# Designing a minibinder for a xylanase CBM2 domain

The target is CBM2, a carbohydrate-binding domain of endo-1,4-beta-xylanase A from Streptomyces sp. The binding site spans a face of beta strands and the neighboring loops.

Target sequence: SPAPGGNCTATYRVTSQWQGGFTAEITVGNDHTAPITGWTVTWTLSSGQSISHMWNGNLTVNGQDVTVRDVGYNGTLGGNGSTTFGFQGEGVADTPADVTCTPG

Starting minibinder, 76 residues: MKIEVKIELDKSKEDNKEIFEKAVEEVEEEVKEVDDDTAEVTMEIDINGRKLRFKFHKGALEQVLEAIRDIILKLQ

The two are predicted to dock like this:
């Protein structure tokens, strides 16, 4: 199957926005019956965006590439389980075209 | 386990930061009684009708509070 990393999902949602800033939440889900231990979510910031605060995620940014890993206590998802992390962004809010979740 | 908090702030008020910090003391007391870092907290901050809603696990309370403090300053 072409989607072995597809046993977790990430849904990006802009939750609030104002001039020059926004907040967003990402729901990480396990769409399989087997549990996952650990998750990594990636996406690309739009031009002019940056992340100033994050909660429930360990953030790494390389240029425009964002990587967020679980914080331990939210890394194990049972079958059909989910968790959420969020952040405060600077710039103009949008929804990235691709948000990728990988177990581990 | 689920903790819900609602805080209303008004841009015309003298000191929204002080109002927020008093509410934070109550939130911290309530959260302190829950011994589970994965407990879900929902905070809703309403500033003159603009609703900012934060859903997070208890273990991230401090990070969320810092974000809200920054947002309050930017929206004043």
């Amino acid at each position: 199957s072409p989607a072995p990393g597809g046993n977790c999902t990430a849904t990006y949602r802009v939750t609030s926005q104002w001039q020059g800033g926004f907040t967003a939440e990402i729901t990480v889900g396990n769409d399989h019956t087997a549990p996952i231990t650990g998750w990594t979510v990636t996406w690309t910031l739009s031009s002019g965006q940056s992340i100033s605060h994050m909660w429930n995620g360990n953030l790494t940014v390389n240029g425009q590439d964002v990587t967020v890993r679980d914080v331990g206590y939210n890394g194990t998802l049972g079958g059909n389980g989910s968790t959420t992390f969020g952040f405060q962004g600077e710039g103009v809010a949008d929804t990235p075209a691709d948000v990728t979740c990988t177990p581990g | 386990m689920k903790i819900e908090v609602k805080i209303e702030l008004d841009k015309s008020k003298e000191d929204n930061k002080e109002i927020f910090e008093k509410a934070v003391e109550e939130v911290e007391e309530e959260v302190k009684e829950v011994d589970d870092d994965t407990a879900e907290v929902t905070m809703e901050i309403d500033i003159n009708g603009r609703k900012l809603r934060f859903k997070f696990h208890k273990g991230a309370l401090e990070q969320v509070l810092e974000a809200i403090r920054d947002i309050i300053l930017k929206l004043q």

The target's strands present W18 and W55 among polar residues such as H53, Q88 and E90, while its loops supply N56, Y73 and N74. All structures and binding outcomes described here are computed, not measured.

Each candidate is compared with the parent sequence, the best design up to that point. Residues belong to the binder unless marked as the target's.

## Binder loops and the target's central strands

Q: How do the loop edits T38K, K55P and G59A affect the starting design?

A: Predicted binding is reduced, so the parent sequence stays. A59 packs against target Y73 more closely than glycine does, but K38 only grazes the tyrosine that T38 rests on, and D37 loses its packing there. P55 touches target E25 without the former backbone hydrogen bond, possibly because proline has no amide hydrogen. H57 also loses its hold on target N56.

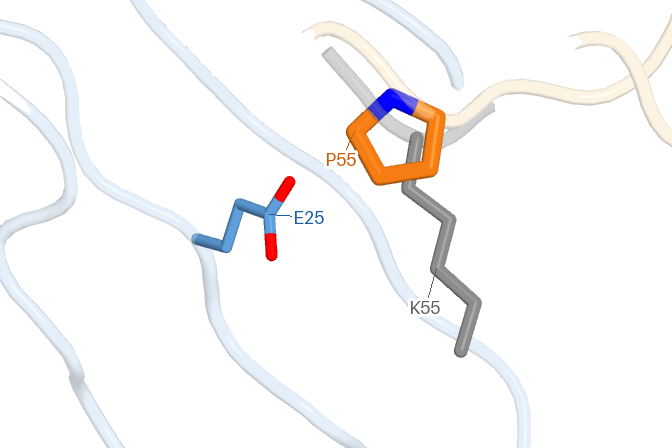
K55P is shown beside target E25, with the old side chain gray, the new one orange and the target blue. The close-ups each come from a single predicted structure, whose polar contacts are dashed; the text counts only contacts that most of the models share.

Q: What follows from T38M in a loop, with E66K and A67W in helix 2?

A: The result is a large predicted loss, and the edits are dropped. No reliable pose emerges, so the new contacts are unknown. The small A67 sits against target H53 and W55, where tryptophan may not fit, although the other edits could contribute.

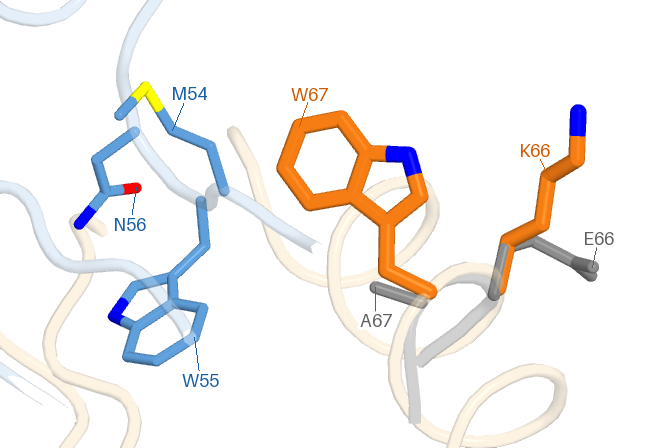
A67W and E66K appear with target M54, W55 and N56, the old binder overlaid on the new pose.

Q: What do D37P, T38A and F56P do in the loops?

A: Predicted affinity is slightly higher, and this candidate becomes the parent sequence. P37 keeps the packing against target Y73 while A38 loosens it, and P56, like phenylalanine, only brushes target W55 and N56. The K55 backbone switches its hydrogen bond from target E25 to target N56. H57 trades a hydrogen bond to target T83 for packing against target N74. The prolines may help by stiffening the loops.

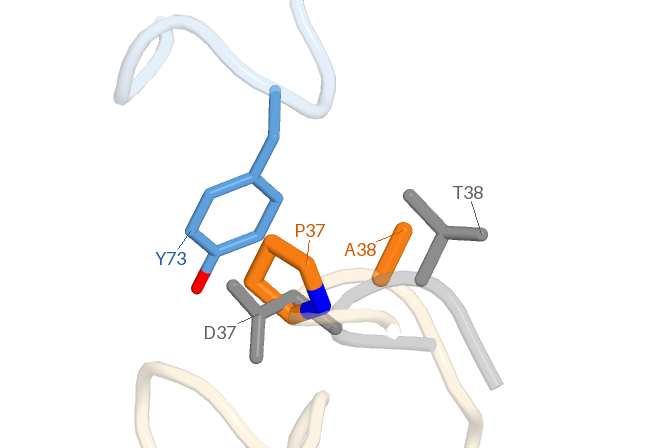
D37P and T38A are shown with target Y73.

Q: What happens with F54W in strand 3 and the loop edits P37L, H57Q and G59F?

A: They are predicted to destabilize the complex severely and are discarded. In the parent sequence, F54 lies against target T23 and W55, and H57 nestles among target N56, Y73 and N74. Larger rings could crowd this area, and glutamine may be a poor substitute for the flat imidazole, but the candidate cannot be placed reliably enough to tell.

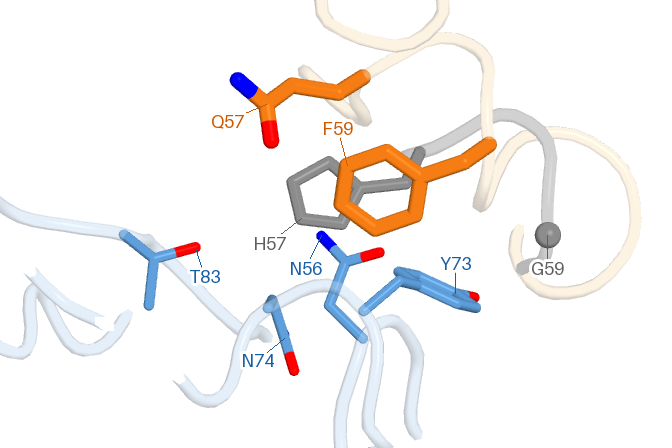
H57Q and G59F are drawn with target N56, Y73, N74 and T83.

Q: How does a candidate with E14R, P37D, P56F and K74R compare?

A: Predicted binding is essentially unchanged, and the edits are not kept. R74 in helix 2 preserves the salt bridge to target E90, while position 14 in helix 1 makes no lasting contact. D37 and F56 touch the target much as the prolines do, and K55 and H57 recover their original hydrogen bonds, suggesting that the two loop arrangements are nearly equivalent here.

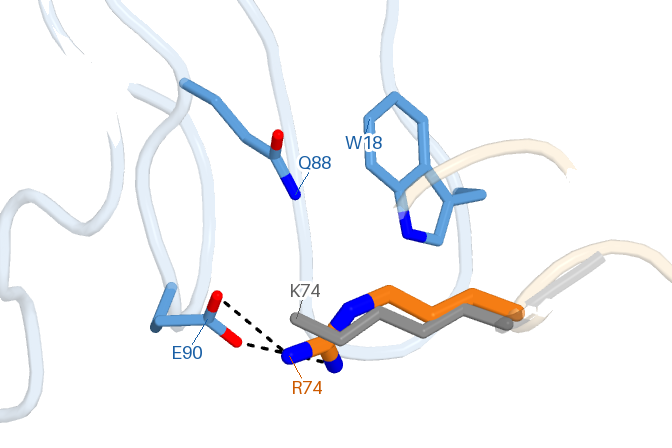
K74R appears with target W18, Q88 and E90.

## Helix 2 and the loop leading into it

Q: What is the effect of K51H in strand 3, A60I in the loop and A67N in helix 2?

A: Predicted affinity is much lower, so the parent sequence stands. K51 has little contact to lose, whereas A60 fits against target W55 and N56, and A67 against target H53 and W55. A branched isoleucine or a polar asparagine might disturb these close fits, though there is no dependable pose to confirm it.

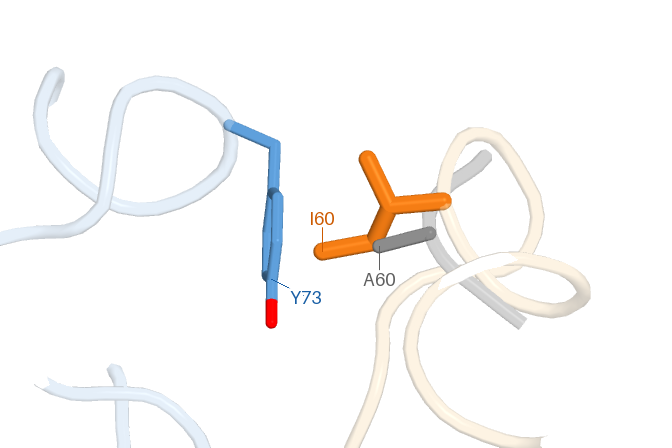
A60I is shown with target Y73, the old binder superimposed on the new pose.

Q: How does the binder respond to F54M, H57Y and I71N?

A: Predicted binding is sharply reduced, and the candidate is set aside with its placement uncertain. All three edits replace packing residues. Methionine removes the ring beside target W55, tyrosine needs more room than H57, and asparagine puts a polar amide where I71 of helix 2 meets target W18 and Q88. Any of these could be costly.

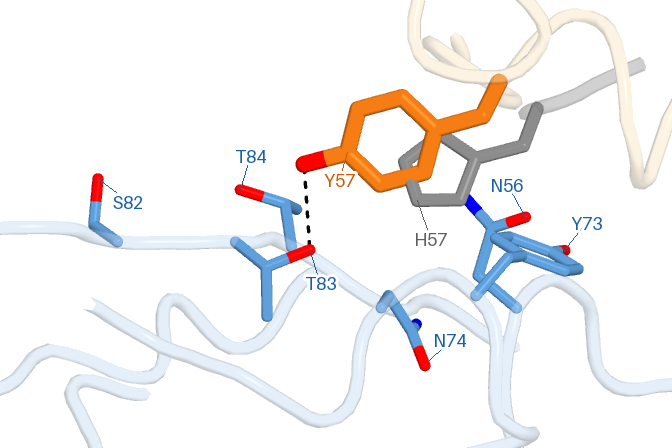
H57Y is drawn among target N56, Y73, N74 and T83.

Q: What comes of K55P, G59K and A60N, all in one loop?

A: A large predicted loss leaves the parent sequence in place. Proline could disrupt the backbone hydrogen bond between K55 and target N56, while lysine and asparagine add polar bulk near target Y73 and W55. Without a trustworthy pose, both explanations remain tentative.

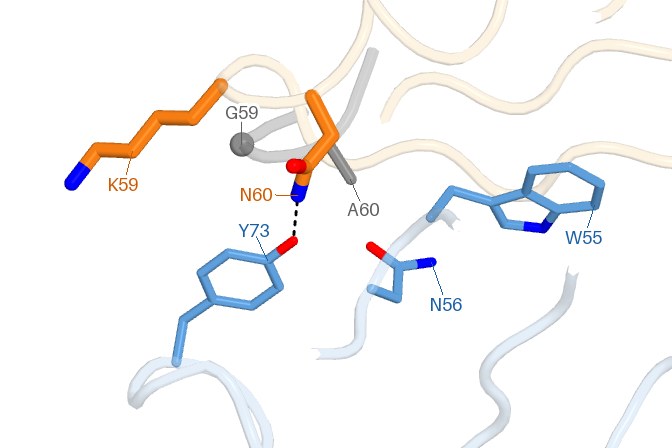
A60N and G59K appear with target W55, N56 and Y73.

Q: How do P37F, A67Y and I71T fare?

A: Together they are predicted to destabilize the complex greatly, and none is retained. The new contacts cannot be assigned. Tyrosine may be too large for the space A67 occupies by target H53 and W55, and threonine offers target W18 less nonpolar surface than isoleucine does. F37 also replaces a proline that rests on target Y73.

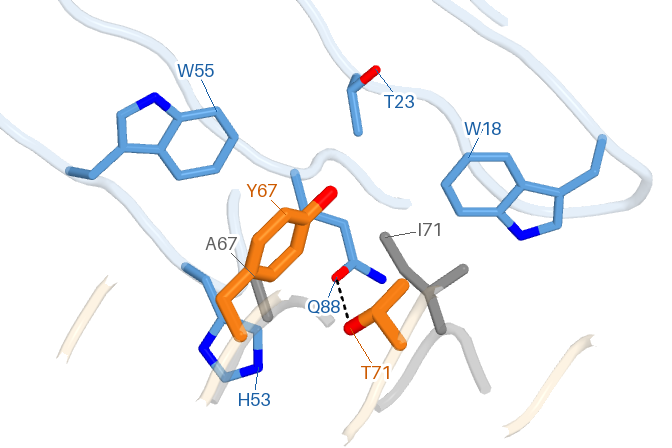
A67Y and I71T are shown with target W18, H53, W55 and Q88.

## Around target N56 and Y73

Q: What do the adjacent loop edits G59A, A60Q and L61V produce?

A: Predicted binding is improved, and all three enter the parent sequence. A59 adds a methyl group against target Y73, which glycine hardly reaches. Q60 gives up alanine's contacts with target W55 and Y73 but stays against target N56 and hydrogen-bonds to its backbone. H57 gains a hydrogen bond to target Y73, A67 loses its packing on target W55, and V61 makes no consistent contact. A closer fit to the target's loops plausibly explains the gain, though no single edit can be credited.

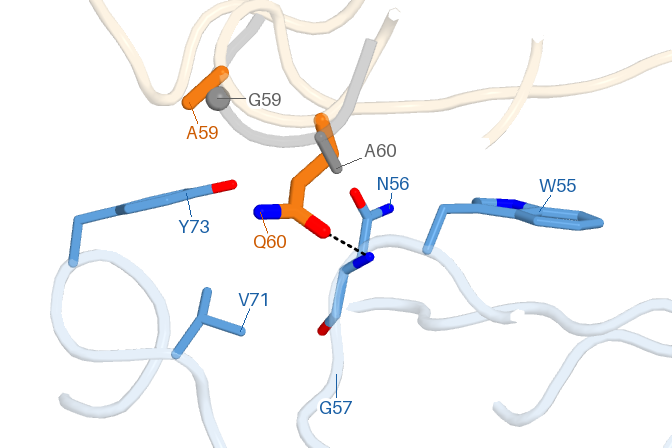
A60Q and G59A are drawn with target W55, N56, G57, V71 and Y73.

Q: What happens when P37D, P56F and A59G restore starting residues alongside A38K?

A: Predicted affinity is far lower, and the edits are rejected. A38 and A59 both lean on target Y73 in the current parent sequence, and neither K38 nor G59 keeps that contact. F56 packs against target W55, but Q63 no longer does, and H57 loses its packing with target N56 and N74. The looser fit around the tyrosine is a likely contributor.

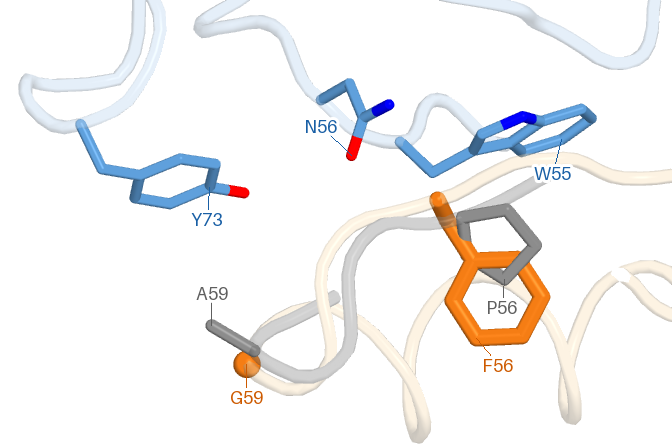
P56F and A59G appear with target W55, N56 and Y73.

Q: How does the combination of A38D, E66K and K74R perform?

A: It brings a large predicted loss and is not carried forward. D38 loses contact with target Y73, and H57 loses its hydrogen bond to that residue along with packing on target N56 and N74. New contacts from Q60 to target Y73 and D70 to target H53 evidently do not compensate. R74 keeps the salt bridge, so suspicion falls more on the charge at 38, although K66, which only skims target H53, cannot be cleared.

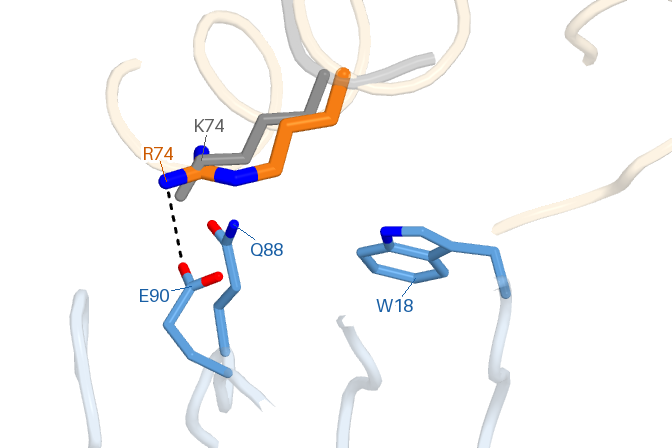
K74R is shown alongside target W18, Q88 and E90.

Q: What results from E14D, P56F and E66K?

A: Predicted binding is greatly reduced, and the parent sequence is retained. Positions 14 and 66 still have little or no target contact. F56 settles against target W55, and strand 3 gains contacts with target S16 and W18. However, the hydrogen bonds from K55 to target N56 and H57 to target Y73 disappear, as does Q63's packing on target W55. Phenylalanine, tolerated earlier, may suit the loop less well once A59, Q60 and V61 are present, but E66K could also matter.

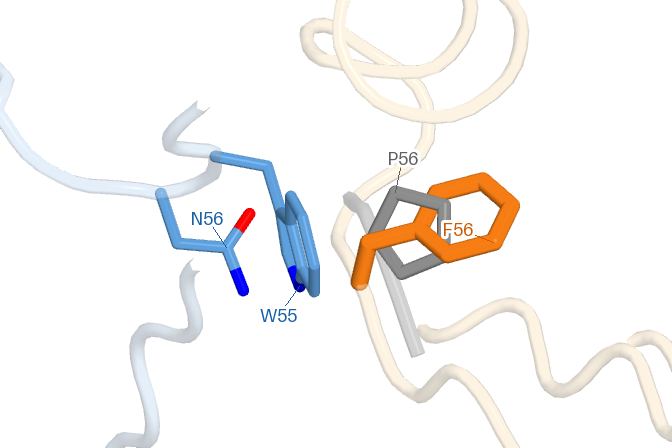
P56F is drawn beside target W55 and N56.

## Across the face from target N56 to W18

Q: What is the effect of D46N in strand 2, Q60G in the loop and Q63E in helix 2?

A: Predicted affinity is about the same, so the parent sequence stays. N46 has no stable target contact, and E63 lies against target W55 as glutamine does. G60 loses the hydrogen bond to target N56, as does K55, while F54 and D70 gain packing on target T23 and Q88, respectively. These shifts may offset one another, and Q60 appears dispensable in this combination.

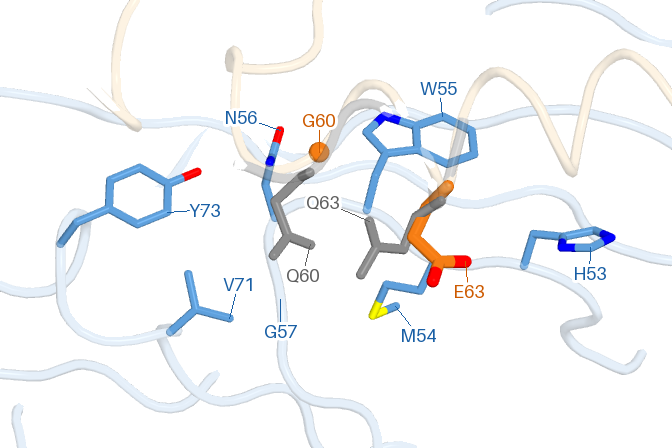
Q60G and Q63E appear with target H53, W55, N56 and Y73.

Q: How do the loop edits K11G, K55S and L75I fare with E66L in helix 2?

A: They are predicted to stabilize the complex, and this candidate becomes the parent sequence. S55 keeps the backbone hydrogen bond to target N56, and I75 covers target W18 as leucine does. G11 makes no lasting contact, and L66 only grazes target H53. P56 now packs against target W55, which may help, but the contacts otherwise say little about the gain.

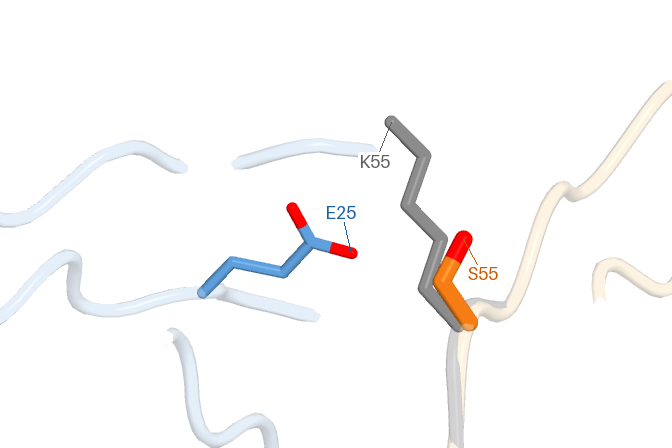
K55S is shown with target E25.

Q: What follows from Q60L, A67N and D70Q?

A: Predicted affinity is much lower, and the edits are dropped. No dependable pose is found. Leucine's side chain cannot hydrogen-bond to target N56, asparagine adds polar bulk where A67 meets target H53 and Q88, and Q70 may alter the hydrogen bond to target Q88. Their separate effects are unknown.

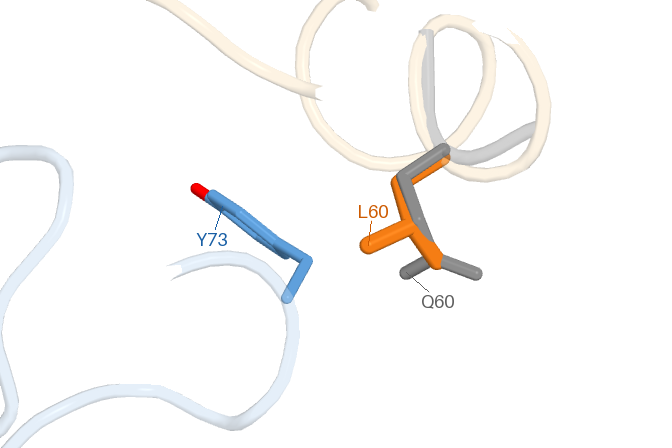
Q60L appears with target Y73, the old binder overlaid on the new pose.

## The whole interface

The best design carries K11G, D37P, T38A, K55S, F56P, G59A, A60Q, L61V, E66L and L75I. Its predicted binding is far better than the starting design's, and its interface is modelled with confidence.

Final sequence: MKIEVKIELDGSKEDNKEIFEKAVEEVEEEVKEVDDPAAEVTMEIDINGRKLRFSPHKAQVEQVLLAIRDIILKIQ

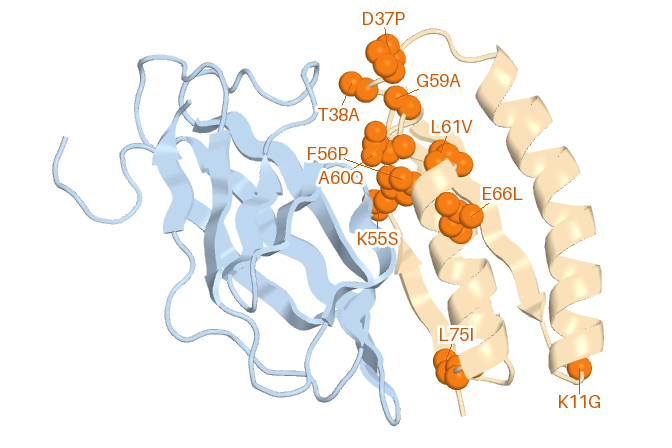
The final complex shows the target in pale blue and the binder in pale orange, with side chains that differ from the start as orange spheres.

The predictions favor compact side chains around target Y73, as in P37, A38 and A59, with H57 packing and hydrogen-bonding among target N56, Y73 and N74. Target N56 also takes hydrogen bonds from the backbone at 55 and from Q60, though the latter seems replaceable. The target's tryptophans are best covered by nonpolar surface: F54, P56, V64 and the side chain of Q63 on target W55, and L52, I71 and I75 on target W18. Helix 2 adds a small A67, a hydrogen bond from D70 to target Q88, and a positive charge at 74 for target E90.

The predictions disfavor candidates with charge at 38, proline at 55, replacements for F54 and H57, larger residues at 67, polar residues at 71 or lysine at 66. Each of these comes with other edits, so they are patterns to be wary of rather than isolated causes.